Mutating a nanobody against the mercury-binding protein MerP

The target was MerP, the binding protein of a MerTP family mercury permease from Actinomycetota: MSEFTADGTDRTTTLKISGLTCEHCVAHVTEELEALPGVKNVSVILNKGGQSVATVVSDVVVDDAALAAAVDEAGDYVLDAVERDAV

The starting nanobody, numbered sequentially along its chain, was: EVQLVESGGGLVQPGGSLTLSCAASGFTFSLARMAWYRQAPGKKRELVAGISSRGRTDYMDSVKGRFTISRDNAKNSVYLQMNSLRAEDTAVYYCATRVLVPEGYIYRPEELWGQGTLVTVSS

Here is the predicted structure of the unmutated complex.
Amino acid sequence: MSEFTADGTDRTTTLKISGLTCEHCVAHVTEELEALPGVKNVSVILNKGGQSVATVVSDVVVDDAALAAAVDEAGDYVLDAVERDAV
Amino acid sequence: EVQLVESGGGLVQPGGSLTLSCAASGFTFSLARMAWYRQAPGKKRELVAGISSRGRTDYMDSVKGRFTISRDNAKNSVYLQMNSLRAEDTAVYYCATRVLVPEGYIYRPEELWGQGTLVTVSS
């Protein structure tokens, strides 16, 4: 039950990621997510020992399989949740 | 619908080799991380090996150097080459993937499994 916005309207997608331990981990995740088509900005808040939070700003809906693949490529991390249109 | 069908299990002598295969359908295989798990009698399932969509691999310590995971995106298949098999490798081996399942506005991972294929390492 998703609603989609067309016309280049920015969207914010929140990813909860386990396993990030350092600034280099953050850089790898940021790099892989920024490479996805339509992504304008990626911001990661590191939470060692818990779920780190990546905020992805894009002008299209980024497919959930593509988000998962990017996290998988960055390292031995676990994508725990994807929150679209989070409050 | 996601389907994972394992094959290639059997009885093998210690030190022997065996190749497991998994045919996958019902999801975008080329973007999915694939994995092999195993479960010995009376034990919990454990991750054996994983492979990312672009081929980055990881292995549990006890199989590293002996097992090789690979994928063929054209055939929607993932493989596990098992060499130098030991009695401790006896288990049911499962092919697995993760899909994101919606729960309102939140998508959460769900791991999905095949039926398993039995590997017995015995004299």

Every effect reported here was computed from a predicted structure of the complex, and nothing was measured.

1. The first variant put S52F/S53D/R54Y/L100K into the starting nanobody, the initial template. In CDR2, S52 and S53 had hydrogen-bonded to target E73, and R54 had formed salt bridges with target E32 and E73. In CDR3, L100 had rested against target D64. Predicted affinity fell sharply, and no reliable pose emerged. Removing a positive charge and adding a negative one beside two glutamates may have contributed.

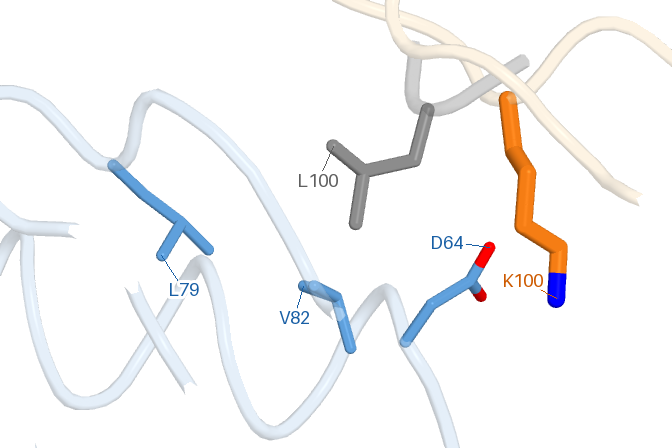
L100K is overlaid on the template's pose near target D64, L79 and V82, with the old side chain gray, the new one orange and target residues blue. Throughout, dashed lines are the polar contacts of just the one model drawn; the discussion ignores those that don't recur across predictions.

2. I106G/Y107S changed CDR3, where I106 had lain against target E83 and Y107 had shared a backbone hydrogen bond with target V82. The modelled interaction got much stronger, and this variant became the template. S107 kept the backbone bond and added a hydrogen bond to target D64, while G106 made little contact. A small hydroxyl side chain probably suited that aspartate, though neither mutation was tested alone.

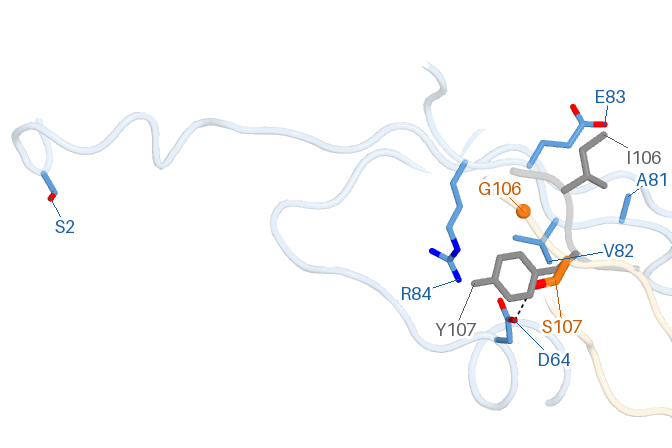
Y107S and I106G are shown with target D64, V82, E83 and R84.

3. S53A/R54Y/R56Y/Y105H replaced two partners of target E73 along with R56, which had bonded to the backbone of target D72 and G75 and paired with D76. Binder Y105 had bonded to the backbone of target R84 and touched A86. The mutations were predicted to impair binding severely. The nanobody could not be placed with confidence, plausibly because an acidic patch had lost two arginine partners.

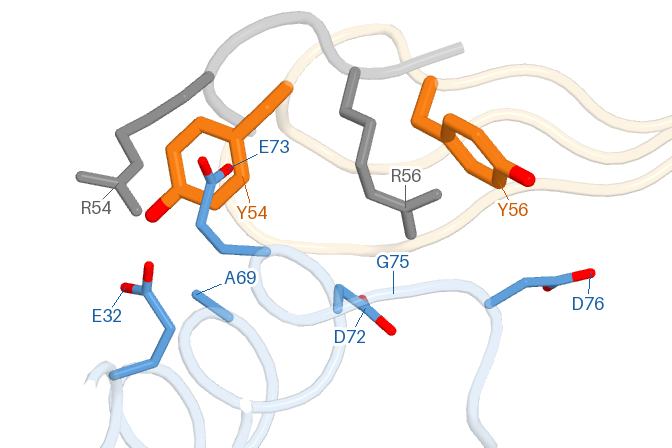
R54Y and R56Y are shown with target E32, D72, E73 and D76.

4. Next came L31W/G55N/R56K/P109L. Besides the arginine facing target D76, it altered L31 in CDR1, which had contacted target A65 and A69; G55, which had grazed target E73; and P109, which had leaned on target D80. Predicted affinity was far lower. With the pose uncertain, crowding by tryptophan and lysine's more limited hydrogen bonding were only possible explanations.

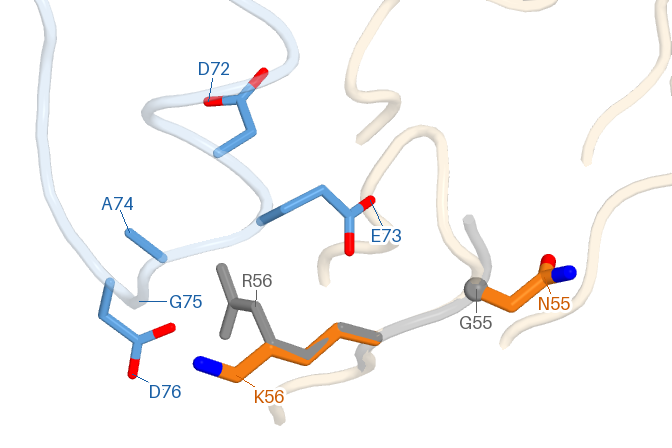
R56K and G55N are overlaid on the template's pose near target D72 through D76.

5. S107F/P109K exchanged the serine bonded to target D64 and V82 and the proline beside target D80. The variant was far inferior by the score and had no dependable pose. Phenylalanine cannot reproduce serine's side-chain hydrogen bond, which may have been part of the cost.

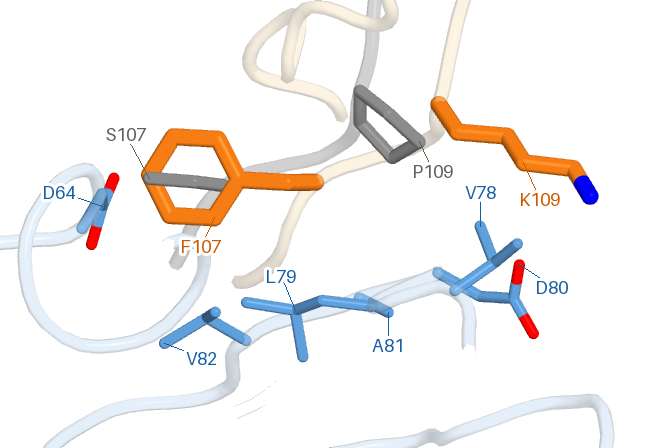
S107F and P109K are shown with target D64, D80 and V82.

6. In S52T/P109L, the original serine had touched target D72 and bonded to E73, and the proline had contacted target D80. Predicted affinity rose, making this the template. T52 kept those contacts and also pressed against E73. L109 gained a backbone hydrogen bond with D80, plausibly because leucine has the amide hydrogen that proline lacks. Elsewhere, binder L100 reached target L79, while target D76 lost both its salt bridge to binder R56 and its proximity to the like-charged binder D58.

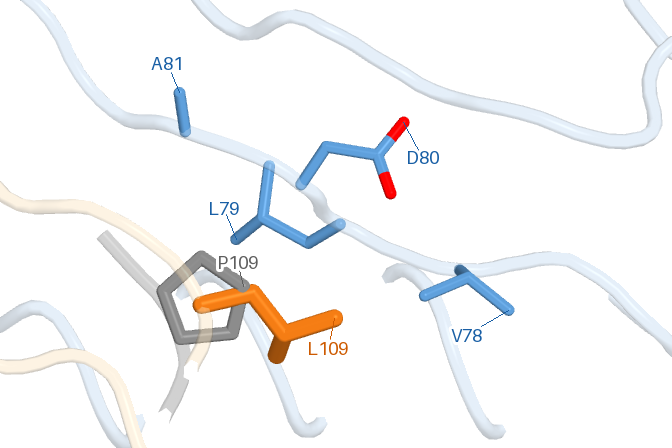
P109L is shown with target V78 through A81.

7. L31I/Y105F altered the leucine on target A65 and A69 and the tyrosine on target R84 and A86. The modelled interaction got weaker. F105 preserved the tyrosine's contacts, but I31 lost A69, suggesting a poorer fit against the helix. Binder R56 regained its salt bridge to target D76, and binder D58 again lay near that like charge.

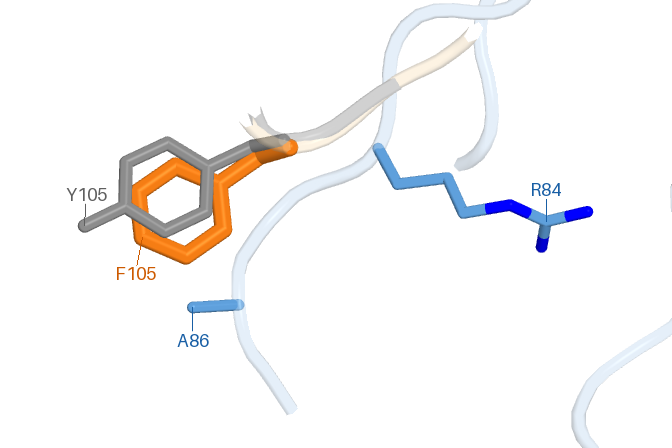
Y105F is shown with target R84 and A86.

8. R33K/T52S/R98L/Y105D changed residues that had contacted, respectively, target D72; D72 and E73; V78; and R84 and A86. Predicted affinity dropped steeply. K33 still met D72 and S52 still bonded to E73, but L98 and D105 scarcely reached the target. Losing the backbone bond to R84, along with packing at several sites, probably mattered.

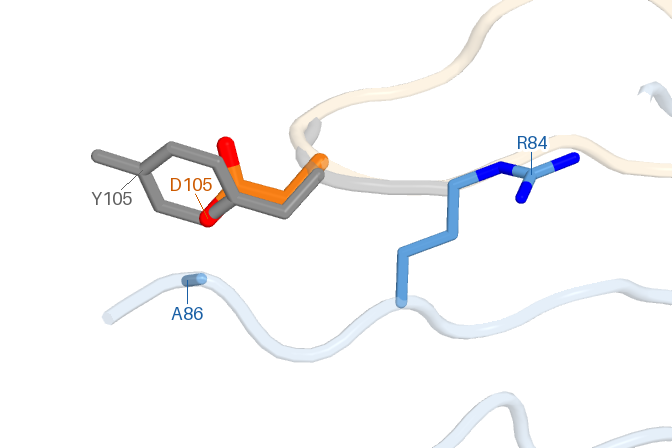
Y105D is shown with target R84 and A86.

9. R54K/S107G replaced the arginine bridging target E32 and E73 and the serine bonded to target D64 and V82. This was predicted to impair binding greatly, and no trustworthy pose resulted. Lysine kept the charge, so arginine's shape, serine's hydroxyl or the loop's stiffness may have been what was missed.

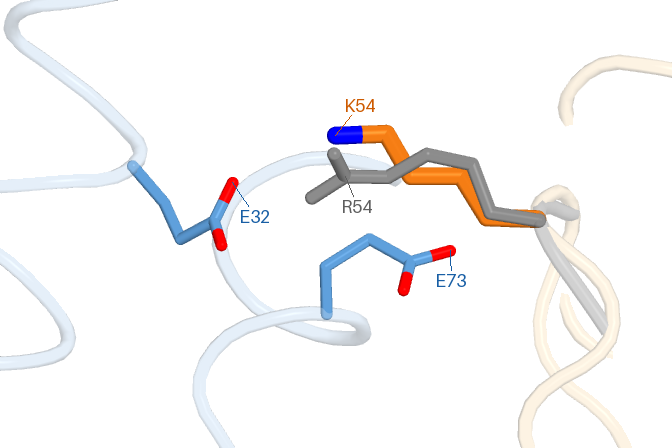
R54K is overlaid on the template's pose near target E32 and E73.

10. T52S/R98L repeated half of variant 8, changing the threonine on target D72 and E73 and the arginine on target V78. Predicted affinity was lower. S52 kept its hydrogen bond without threonine's packing, and L98 only brushed V78, so reduced contact was the likely cause. The larger loss in variant 8 suggested an added cost from R33K, Y105D or both.

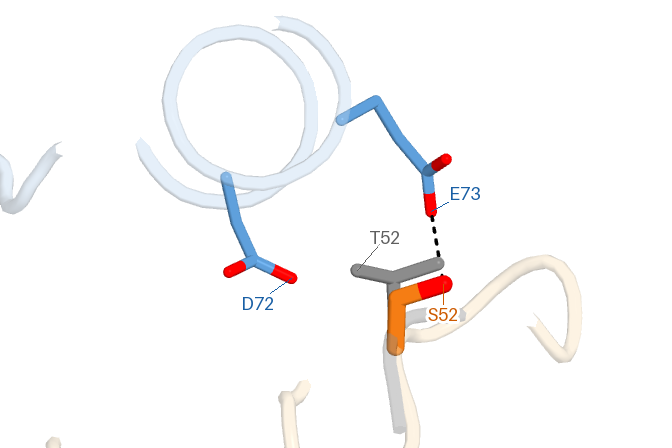
T52S is shown with target D72 and E73.

11. T52S/S53R/R98L/Y105E combined that pair with mutations at S53, which had hydrogen-bonded to target E73, and Y105, which had met target R84 and A86. The modelled interaction became far weaker, and the nanobody's placement was unresolved. Arginine may have been too large for position 53, or glutamate unwelcome on an acidic target.

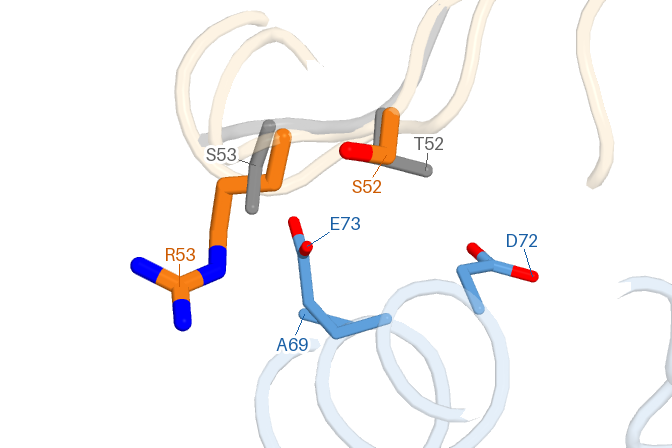
S53R and T52S are overlaid on the template's pose near target A69, D72 and E73.

12. Y105N/S107I changed two residues whose backbones had paired with target R84 and V82. By the score, this variant was greatly inferior. No convincing pose was available to explain why, although isoleucine could not have supplied serine's hydrogen bond to target D64.

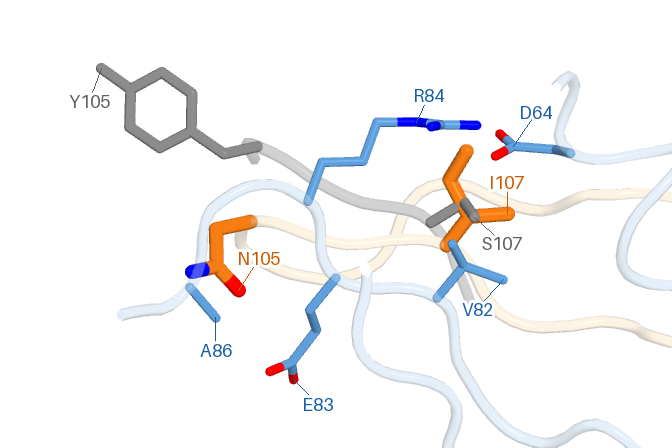
S107I and Y105N are shown with target D64, V82, R84 and A86.

13. R33Y/G55R/Y105G/G106I spanned all three loops. R33 had rested on target D72 and Y105 had engaged target R84 and A86, while the glycines had made little or no steady contact. The set was predicted to improve binding and became the template. G105 retained the backbone bond to R84, and the restored I106 lay against target E83. Y33 hardly met D72 and R55 found no lasting partner. Binder S53 lost one hydrogen bond to target E73, and binder D58 approached target D76. The renewed packing may have outweighed the losses, but no mutation was isolated.

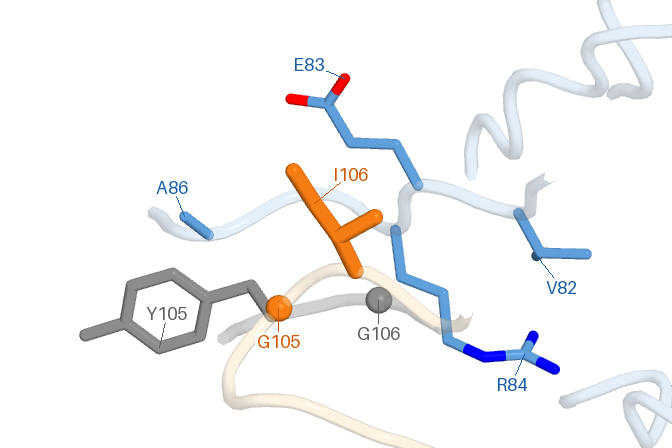
Y105G and G106I are shown with target V82, E83, R84 and A86.

14. G105Y/S107Y restored two starting tyrosines, where glycine had bonded to target R84 and serine to target D64 and V82. Predicted affinity fell a long way. Y105 lay on target E83 without the R84 bond, and Y107 kept the V82 bond but merely touched D64. Although binder S53 recovered its bond to target E73, the two rings apparently fitted this version of the loop poorly.

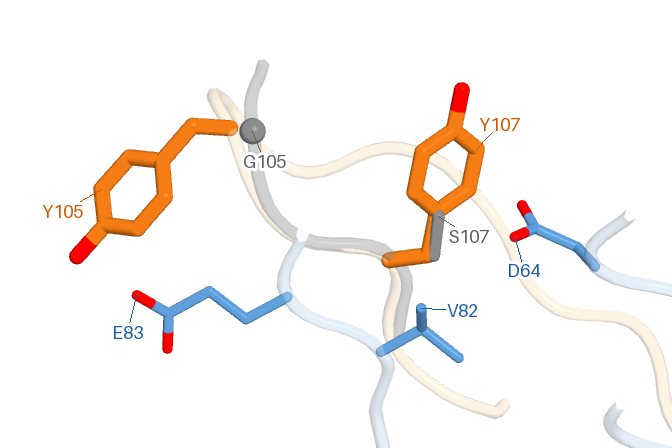
S107Y and G105Y are shown with target D64, V82 and E83.

15. R56K/R98Y replaced two arginines. In this template, R56 had bonded to the backbone of target D72 and G75 and formed a salt bridge with D76, while R98 had paired with target D72 and touched V78. The modelled interaction was much weaker. K56 bonded only to the backbone of target E73, and Y98 had no consistent contact. The loss of both salt bridges was a likely cause.

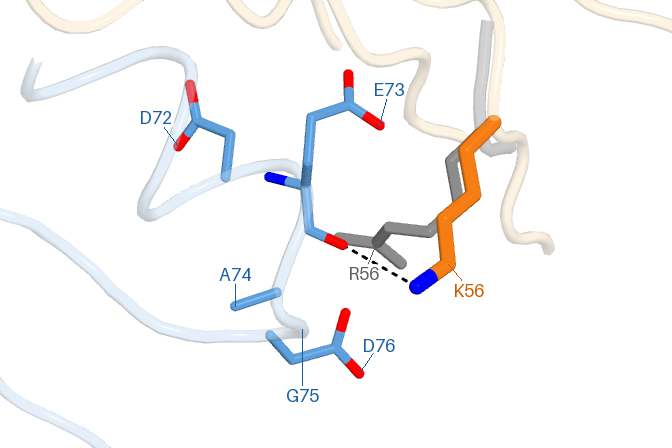
R56K is shown with target D72 through D76.

16. R56L/I106A changed the arginine spanning target D72, G75 and D76 and the isoleucine on target E83. Predicted affinity was much lower. A106 still contacted E83, whereas L56 only skimmed target E73. That pointed toward position 56, since leucine offers neither charge nor side-chain hydrogen bonds.

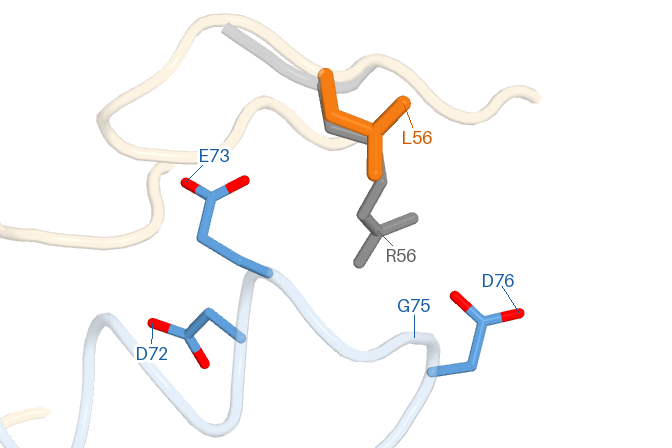
R56L is shown with target D72, E73, G75 and D76.

17. R56S/R98H substituted smaller polar residues for the arginines paired with target D76 and D72. The result was far inferior by the score. H98 managed a hydrogen bond to D72, but S56 made only glancing contact with target E73. Polarity apparently could not replace arginine's reach and charge.

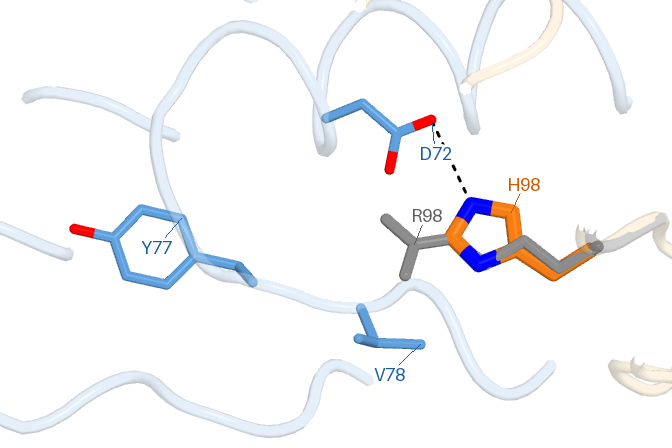
R98H is shown with target D72, Y77 and V78.

18. L31I/T52H changed the leucine on target A65 and A69 and the threonine on target D72 and E73. Predicted affinity fell heavily. I31 shifted to target A68, A69 and D72, and H52 only grazed target D76. Binder S53 and R54 rearranged their hydrogen bonds, and R54 lost its salt bridge to target E32. The bulkier histidine may have displaced the nanobody, since I31 had stayed on A65 in variant 7.

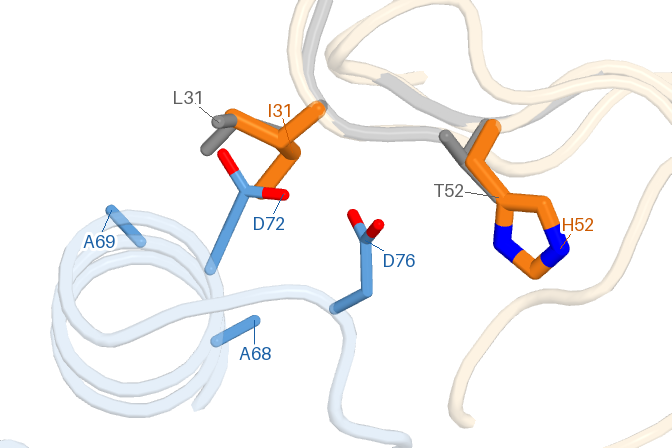
L31I and T52H are shown with target A68, A69, D72 and D76, with the template overlaid on the new pose.

The best design was variant 13, with far higher predicted affinity than the start. It carried R33Y/S52T/G55R/Y105G/Y107S/P109L, position 106 having returned to isoleucine.

Its sequence was: EVQLVESGGGLVQPGGSLTLSCAASGFTFSLAYMAWYRQAPGKKRELVAGITSRRRTDYMDSVKGRFTISRDNAKNSVYLQMNSLRAEDTAVYYCATRVLVPEGGISRLEELWGQGTLVTVSS

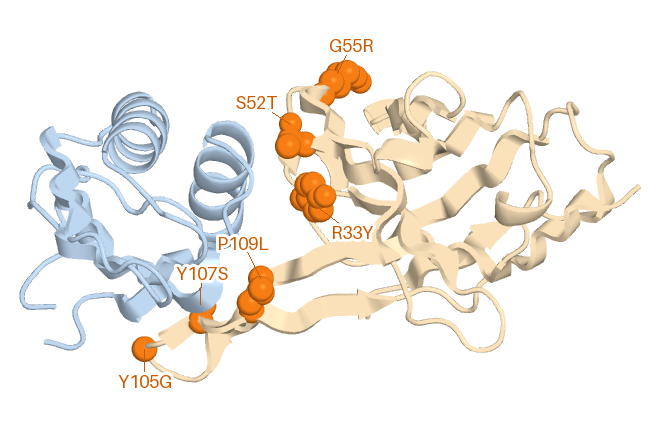
The final complex is shown with the target pale blue, the binder pale orange and side chains differing from the start as orange spheres.

The predictions favor a binder that meets the target's acidic patch with arginines: R54 for target E32 and E73, R56 for target D76 and the nearby backbone, and R98 for target D72. They also favor small hydroxyl residues, T52 and S53, beside target E73. Leucines supply packing, with L31 on target A65 and A69 and L100 on target D64 and L79.

Along the target's strand, the predictions favor backbone hydrogen bonds from binder positions 105, 107 and 109 to target R84, V82 and D80. The preferred combination is glycine at 105, isoleucine at 106, a serine at 107 that also bonds to target D64, and leucine in place of proline at 109.

They argue against replacing the three arginines, even with lysine, and against bulky residues at 52, 53 or 107 or acidic ones at 53 or 105. Because every variant combined mutations, each of these single-position preferences remains an inference.